Designing a minibinder against a Burkholderia Fis family regulator

A phenylalanine on one of the target's helices stood out at this site, forming an aromatic patch with a nearby tyrosine and a second phenylalanine. The target was a Fis family transcriptional regulator from Burkholderia, possibly just one domain of it, and the binder was a helical protein of 91 residues. All structures and binding changes here were computed, not measured.

Target sequence: MKPRTKPTSHRSKKPLSKDMLLPLTAAVARKKALEHHLALASLQNGNGTPDALSKVFQTIYLAYFVHEATVGRHDLDQFRMAEAAVVDCAVAGKKTDIFEIPAAGRAAVEHILLMHDQQLATVPAHVIATAHARLAQFVANEKLSPIAGV

Starting binder: MSRKESERDERRAFVAKLFINPKDVPKEEMEILGLDPKEFAELILLLMEANGVDDEEVEKEIEELLKKLEDGDEDTKEALVEFYAKIIKKN

The predicted pose of the binder on its target:
Amino acid sequence: MKPRTKPTSHRSKKPLSKDMLLPLTAAVARKKALEHHLALASLQNGNGTPDALSKVFQTIYLAYFVHEATVGRHDLDQFRMAEAAVVDCAVAGKKTDIFEIPAAGRAAVEHILLMHDQQLATVPAHVIATAHARLAQFVANEKLSPIAGV
Amino acid sequence: MSRKESERDERRAFVAKLFINPKDVPKEEMEILGLDPKEFAELILLLMEANGVDDEEVEKEIEELLKKLEDGDEDTKEALVEFYAKIIKKN
């Protein structure tokens, strides 16, 4: 109800929404893609850390939220497999301090990260922003995996 | 609906949350969207309005943070990130 004359909103004059109709710049998209691929690489070559795992967790959920917003709740098997692999990595890493993605799930995680590369390059920025808001809500408030209960 | 599936999904969420710092999410959002602190504060207000949150105290806190930015407080970016996390946690 924002565009009409309710004279209460002085702050909504900023044209923030115009920039969000465009995709992220190619430079930003490439930088973010590099970050999550380097994080995944470290979890496969024995140099894994909790921070790398955090980046991969976040990437899987962001990819899911963008996927849901653009395609709907279809083709979820790869998301579930990727989540399971990263959870297994986390559980084992808490016990052993060795953070390595199990071999059985690596293809699913790689697939989701490659999907996210395409999302970052092509979807409007507001879709990315909404995905981040959904991630924040999940982390702060929700008890069930957003990928669950398909 | 299987009880085992619900328990597994809850366990996965719990584990994921152990590895995601709530403050990292809004910080990443600000960076990826290229928002300065003022623009990020406006995004927060828009999200509150979209979620039906009409909280005069929250608006007042944001105004105070923006005043600190205008007075040259270079830590305002981190303050906005903490404020975002606080707002989200309140629902």
């Amino acid at each position: 109800m924002k565009p009409r004359t309710k004279p209460t909103s002085h702050r909504s004059k900023k044209p923030l929404s115009k920039d969000m109709l465009l995709p992220l710049t190619a430079a930003v998209a490439r930088k973010k893609a590099l970050e999550h691929h380097l994080a995944l690489a470290s979890l496969q070559n024995g140099n894994g850390t909790p921070d790398a795992l955090s980046k991969v967790f976040q990437t899987i959920y962001l990819a899911y939220f963008v996927h849901e917003a653009t395609v709907g709740r279809h083709d979820l098997d790869q998301f579930r497999m990727a989540e399971a692999a990263v959870v297994d990595c986390a559980v084992a890493g808490k016990k052993t301090d060795i953070f390595e993605i199990p071999a059985a799930g690596r293809a699913a995680v790689e697939h989701i990260l490659l999907m996210h590369d395409q999302q970052l390059a092509t979807v409007p920025a507001h879709v990315i922003a909404t995905a981040h808001a959904r991630l924040a809500q999940f982390v702060a408030n929700e008890k069930l995996s957003p990928i669950a209960g398909v | 609906m299987s009880r085992k599936e619900s328990e597994r999904d809850e366990r996965r969420a719990f584990v994921a949350k152990l590895f995601i710092n709530p403050k990292d999410v809004p910080k990443e959002e600000m960076e990826i969207l290229g928002l300065d602190p003022k623009e990020f504060a406006e995004l927060i207000l828009l999200l509150m309005e979209a979620n039906g949150v009409d909280d005069e105290e929250v608006e007042k806190e944001i105004e105070e943070l923006l005043k600190k930015l205008e007075d040259g407080d270079e830590d305002t970016k981190e303050a906005l990130v903490e404020f975002y996390a606080k707002i989200i946690k309140k629902n």

That phenylalanine was target F57, and its neighbours were Y61 and F138. The binder laid its first helix across them, while its second ran past target K32 and H132. Each round edited the current lead, initially this starting design.

Round 1. Once K to N at position 89 was made, the predicted interaction was badly undermined. In the binder's fifth helix, the lysine had only grazed target A140 and N141, whereas the asparagine packed against N141 and hydrogen-bonded to it. These contacts did not explain the drop.

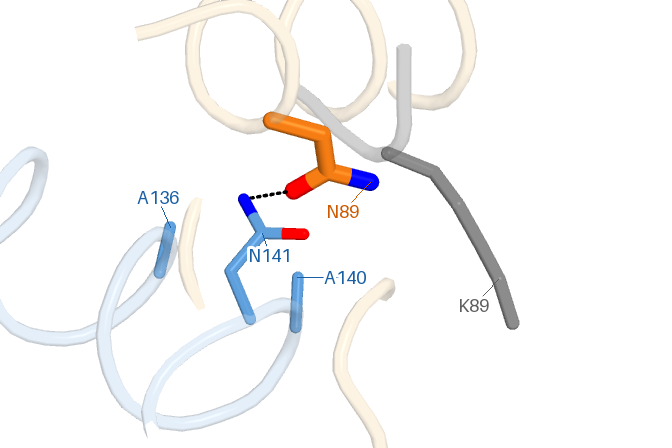
K to N at position 89 near target A136, A140 and N141, with the old side chain gray, the new one orange and target residues blue. Only one of the repeated predictions is pictured each time, with dashes for its possible hydrogen bonds; the text counts only contacts that most of the models share.

Round 2. When L to I at position 46 was introduced, predicted binding held steady. Both side chains merely brushed target L16 from the third helix, so the branching probably mattered little. The starting design remained the lead.

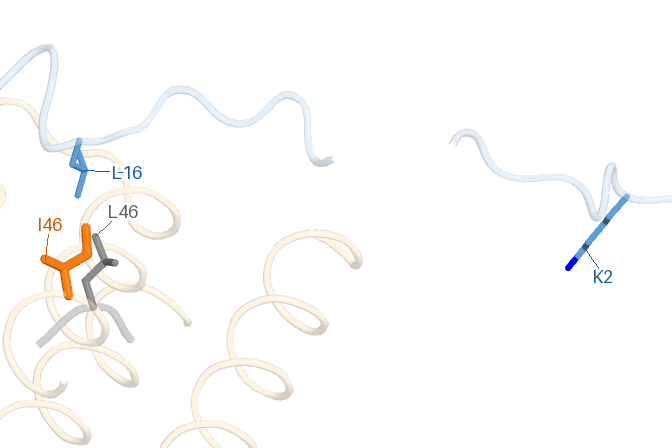
L to I at position 46, with target K2 and L16.

Round 3. With L to E at position 18, predicted binding went up. This first-helix leucine had made no lasting contact, but the glutamate formed a salt bridge with target K94. The charge pair apparently outweighed the packing lost by binder V15 and L33, and this became the current lead.

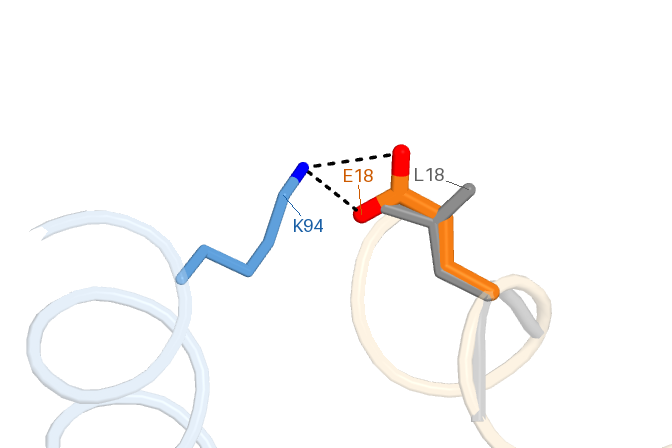
L to E at position 18, with target K94.

Round 4. With M to S at position 1 and A to V at position 16 applied, modelled binding was reduced. The serine gave up only a faint terminal contact. The valine, on the aromatic patch, kept target F57 and F138 but traded Y61 for V139, and binder D9 lost its backbone hydrogen bond to target S145.

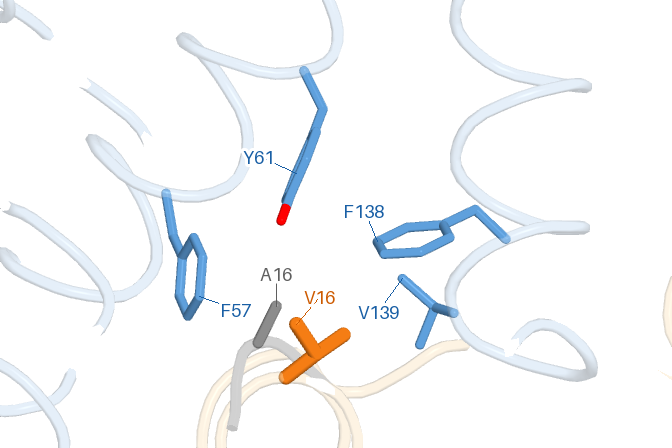
A to V at position 16, with target F57, Y61, F138 and V139.

Round 5. The binder bearing A to V at position 16 and K to N at position 89 was predicted to stick far less well than the current lead. The valine touched the same aromatics as the alanine, but binder D9 again lost its bond to target S145. The asparagine found no steady partner.

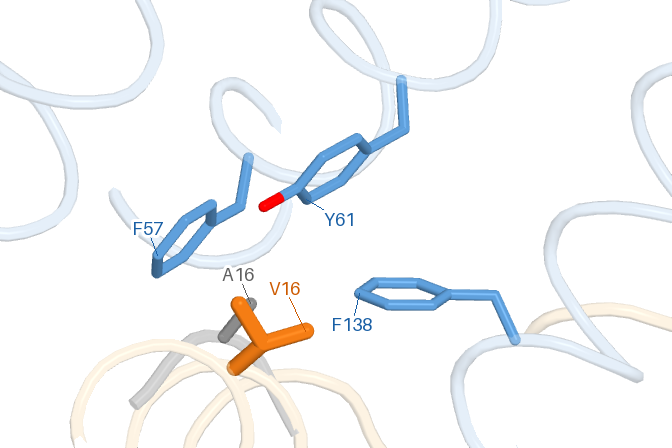
A to V at position 16, with target F57, Y61 and F138.

Round 6. After A to S at position 13 and E to D at position 28, expected affinity decreased sharply. The serine stayed against target F138 and L144 and added a hydrogen bond to the K143 backbone. In the second helix, however, the aspartate lost the glutamate's salt bridges to target K32 and K55. The binder shifted, and its D9 backbone bond broke.

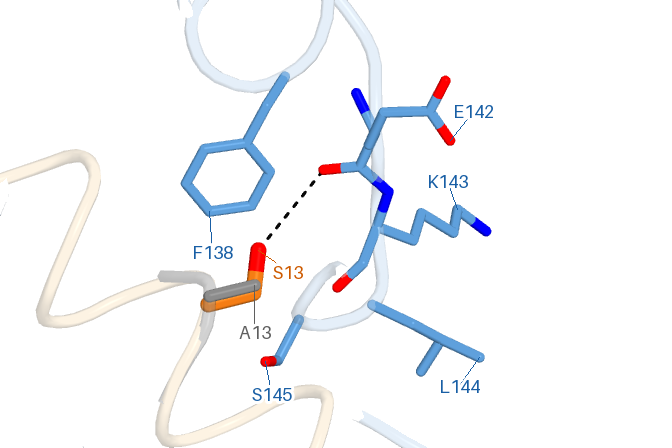
A to S at position 13, with target F138, E142, K143, L144 and S145.

Round 7. Once A to V at position 16 was made alone, the predicted interaction weakened. The aromatic contacts survived, but binder D9 lost target S145, and binder R12 lost its salt bridge to target E83. Every valine variant had broken the D9 bond, suggesting that the extra bulk nudged the first helix out of its seat.

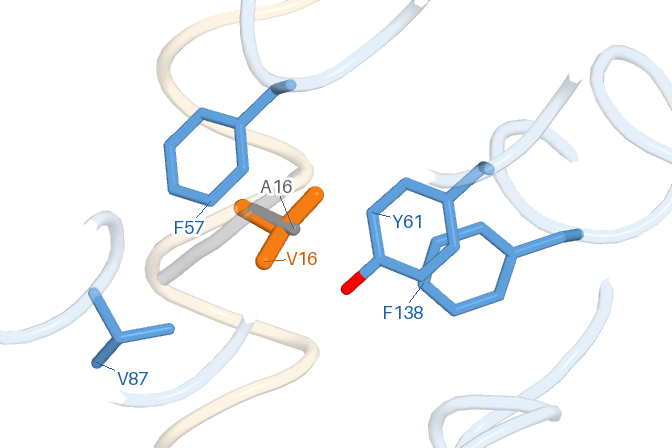
A to V at position 16, with target F57, Y61, V87 and F138.

Round 8. Introducing R to E at position 11, F to M at position 19, L to E at position 33 and E to D at position 39 gave much looser predicted binding. No reliable placement emerged. Binder F19 had filled a pocket lined by target P50, L53, F57, A90, K94 and F99, and L33 had rested on target A129. Losing the ring or charging a nonpolar contact could each have hurt, but neither was tested alone.

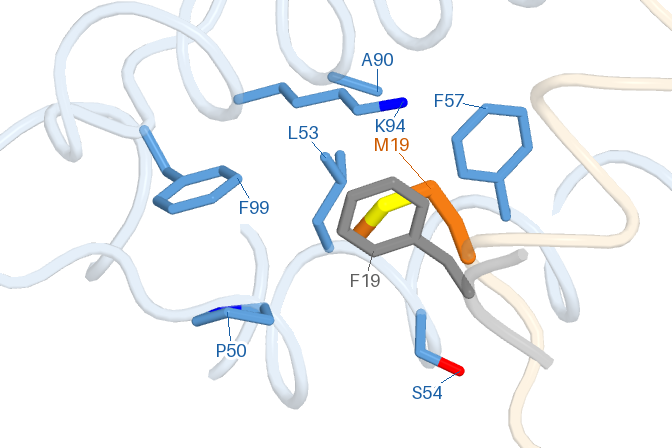
F to M at position 19, with target P50, L53, S54, F57, A90, K94 and F99.

Round 9. With E to D at position 28 alone, predicted binding went down. The bridges to target K32 and K55 vanished again, the binder shifted, and its V25 and E29 left target H132. The charge was unchanged, so aspartate was probably just too short.

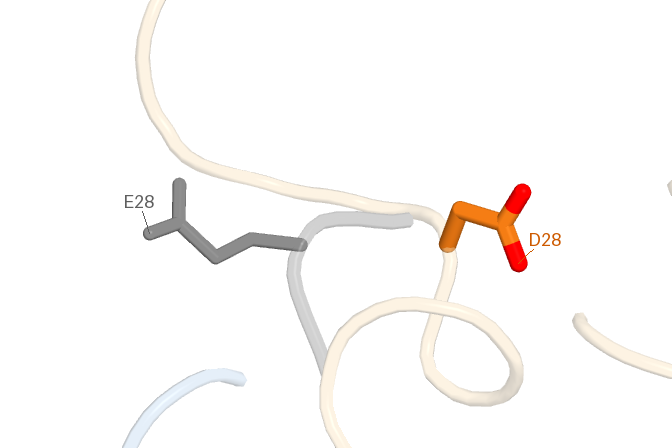
E to D at position 28, with the old binder laid onto the new pose and no target residue close enough to draw.

Round 10. With E to L at position 29 and L to Y at position 43 applied, modelled binding was enhanced. The leucine kept the glutamate's contact with target H132 and added A129. The tyrosine, replacing a third-helix leucine that skimmed target L16, settled against M20 and A129. Better coverage of this nonpolar surface probably helped, though neither edit could be credited separately. Both passed into the new lead.

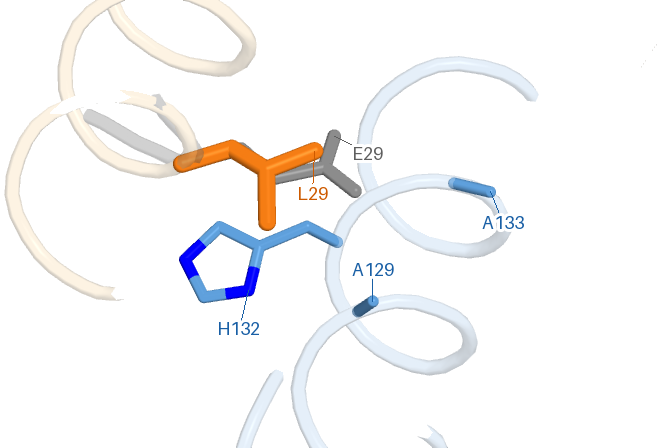
E to L at position 29, with target A129, H132 and A133.

Round 11. The binder bearing E to K at position 28 and L to G at position 29 was predicted to stick about as well as the current lead, which stayed. The lysine exchanged the bridges to target K32 and K55 for one to E35, while the glycine surrendered most of the leucine's packing. Reach may have mattered more than charge at position 28, although the edits could have offset each other.

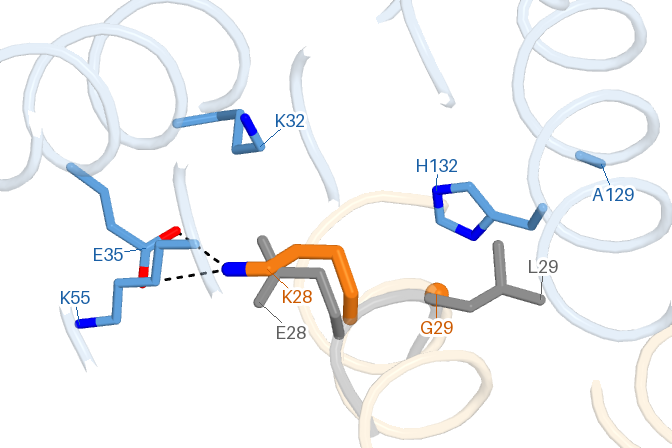
E to K at position 28 and L to G at position 29, with target K32, E35, K55, A129 and H132.

Round 12. After E to D at position 59 and Y to D at position 84, expected affinity decreased. Binder D59, in the fourth helix, gained a salt bridge to target R4. In the fifth, the tyrosine had lightly touched target H132, A133 and A136, but the aspartate grazed only A136, and binder I88 lost its backbone bond to target N141. A charge may have suited that alanine-rich face poorly.

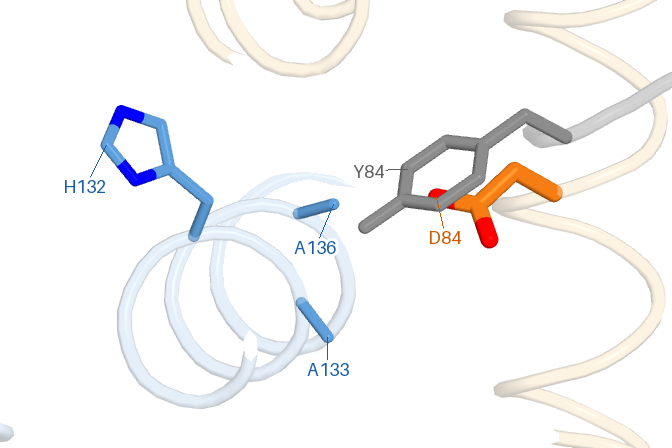
Y to D at position 84, with target H132, A133 and A136.

Round 13. Once L to F at position 33 and L to F at position 45 were made, the predicted interaction was severely undermined. Binder F33 packed on target M20, L24, A125, I128 and A129, where the leucine had made only light contact. Position 45 had no steady partner either way. The contacts gave no reason for the loss, though crowding within the binder was possible.

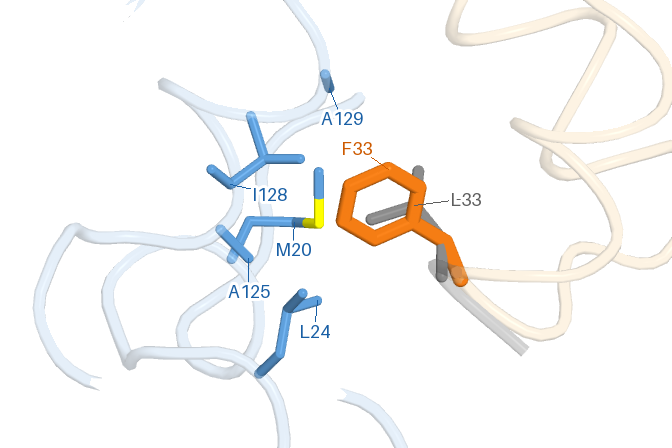
L to F at position 33, with target M20, L24, A125, I128 and A129.

Round 14. When F to Y at position 19 was introduced, predicted binding held steady and the lead stayed. The ring kept target P50, L53, F57 and A90, and the backbone still bonded to S54. Contact with K94 and F99 lapsed, so the pocket seemed to tolerate the hydroxyl without rewarding it.

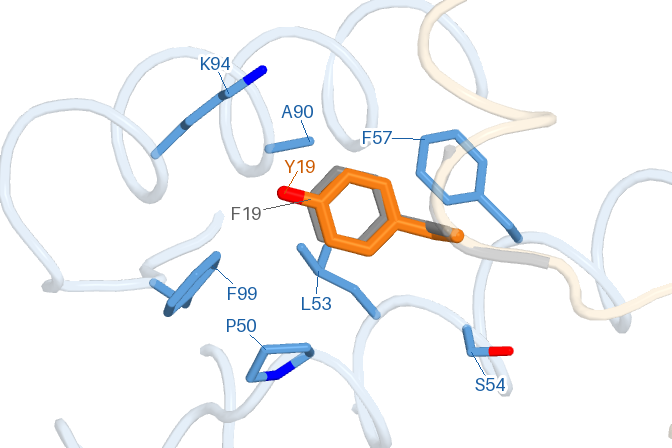
F to Y at position 19, with target P50, L53, S54, F57, A90, K94 and F99.

Round 15. With D to P at position 9, V to I at position 15, I to T at position 32 and L to G at position 46, predicted binding stayed put, as did the lead. The proline lost a salt bridge to target R80 but kept the backbone bond to S145, which evidently did not require aspartate. The isoleucine reached target V91 as well as V87, the threonine let go of K32 and H132, and position 46 stayed out of contact. Gains and losses may have cancelled.

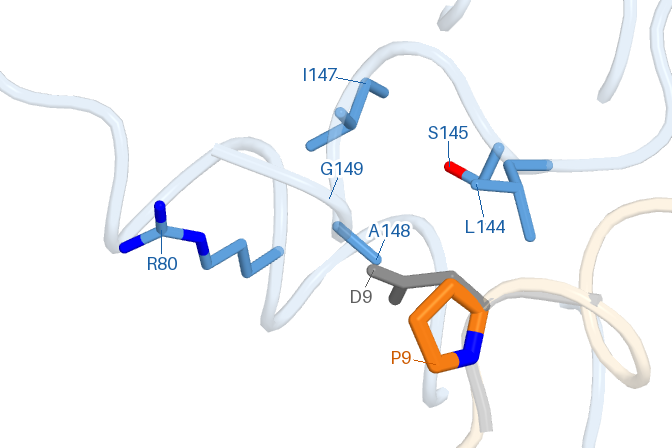
D to P at position 9, with target R80, L144, S145, I147, A148 and G149.

Round 16. With I to F at position 88 applied, modelled binding was maintained and the lead was kept. Both residues lay on target A133, A136 and Q137 and made a backbone bond to N141, so the ring seemed to offer little extra.

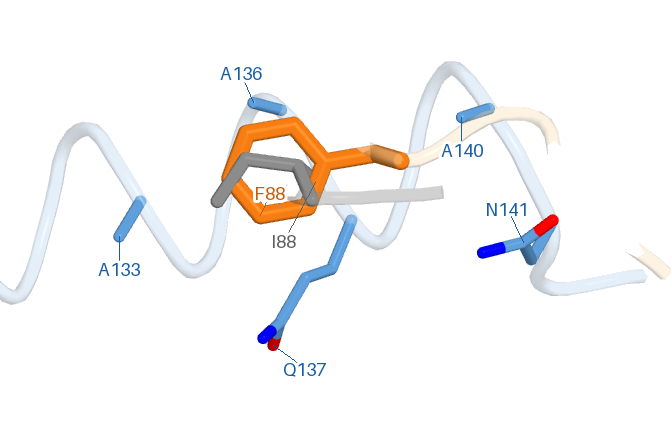
I to F at position 88, with target A133, A136, Q137, A140 and N141.

Round 17. The binder bearing M to S at position 1, K to A at position 4, E to D at position 31 and K to N at position 89 was predicted to stick better, and became the current lead. The new residues at positions 1 and 4 made no steady contact. Binder D31 bridged both K31 and K32 of the target, where the glutamate had paired only with K32, a plausible source of the gain. Binder N89 bonded to target N141, as in the much poorer variant of round 1, so its contribution remained unclear.

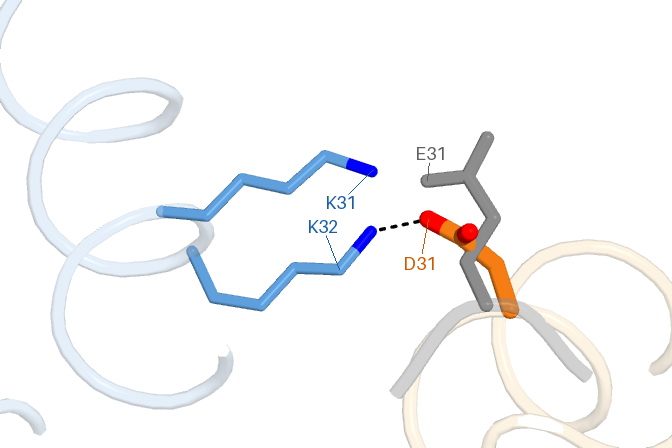
E to D at position 31, with target K31 and K32.

Round 18. After A to L at position 16, K to L at position 17, F to L at position 19 and I to N at position 32, expected affinity decreased sharply. The binder could no longer be placed with confidence. The edits enlarged the small residue on the aromatic patch, replaced the lysine that bonded to the target's E142 backbone, removed the pocket's ring and made a nonpolar contact polar. Any of these could have contributed.

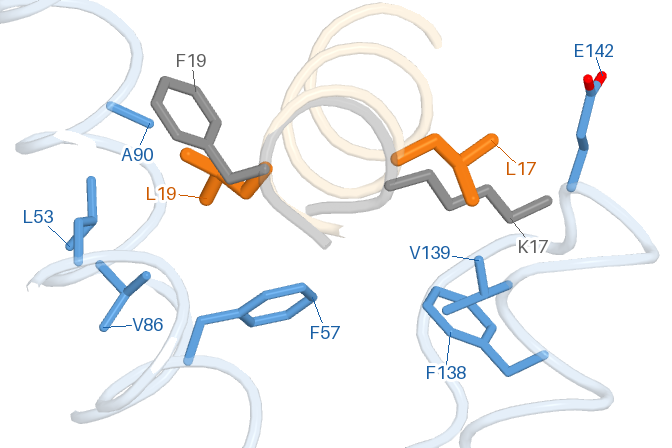
F to L at position 19 and K to L at position 17, with target L53, F57, V86, A90, F138, V139 and E142.

The best design came from round 17 and also carried the edits of rounds 3 and 10. It was predicted to bind far better than the start, with a confidently modelled interface.

Final binder: SSRAESERDERRAFVAKEFINPKDVPKELMDILGLDPKEFAEYILLLMEANGVDDEEVEKEIEELLKKLEDGDEDTKEALVEFYAKIINKN

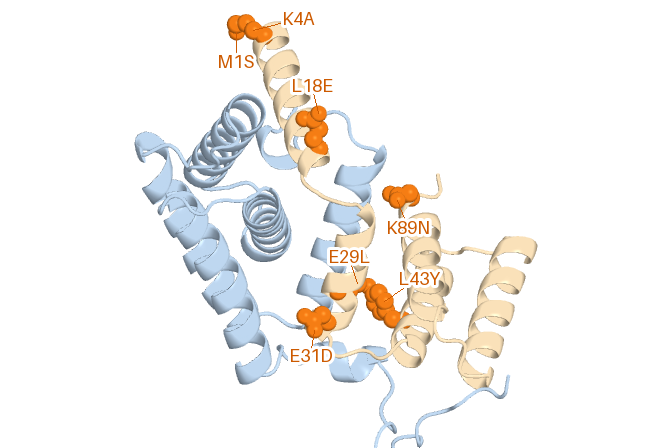
The final complex, with the target pale blue, the binder pale orange and side chains that differ from the start as orange spheres.

The predictions favored a first helix seated closely on target F57, Y61 and F138, with a small alanine at binder position 16 and an aromatic ring at 19. Binder R12 paired with target E83, K17 and I20 lay against target V139, and the backbone at position 9 bonded to target S145. At the edges, the preferred design placed glutamate at 18 for target K94, glutamate at 28 for K32 and K55, and aspartate at 31 for K31 and K32. It also had leucine at 29, isoleucine at 32 and tyrosine at 43 over the surface around target M20, A129 and H132.

The predictions argued against valine at binder position 16 and aspartate at 28. Less certainly, since those edits came in groups, they disfavored losing the ring at 19, putting a ring or a charge at 33, and placing aspartate at 84. Asparagine at 89 fared well only alongside the other edits of the final design.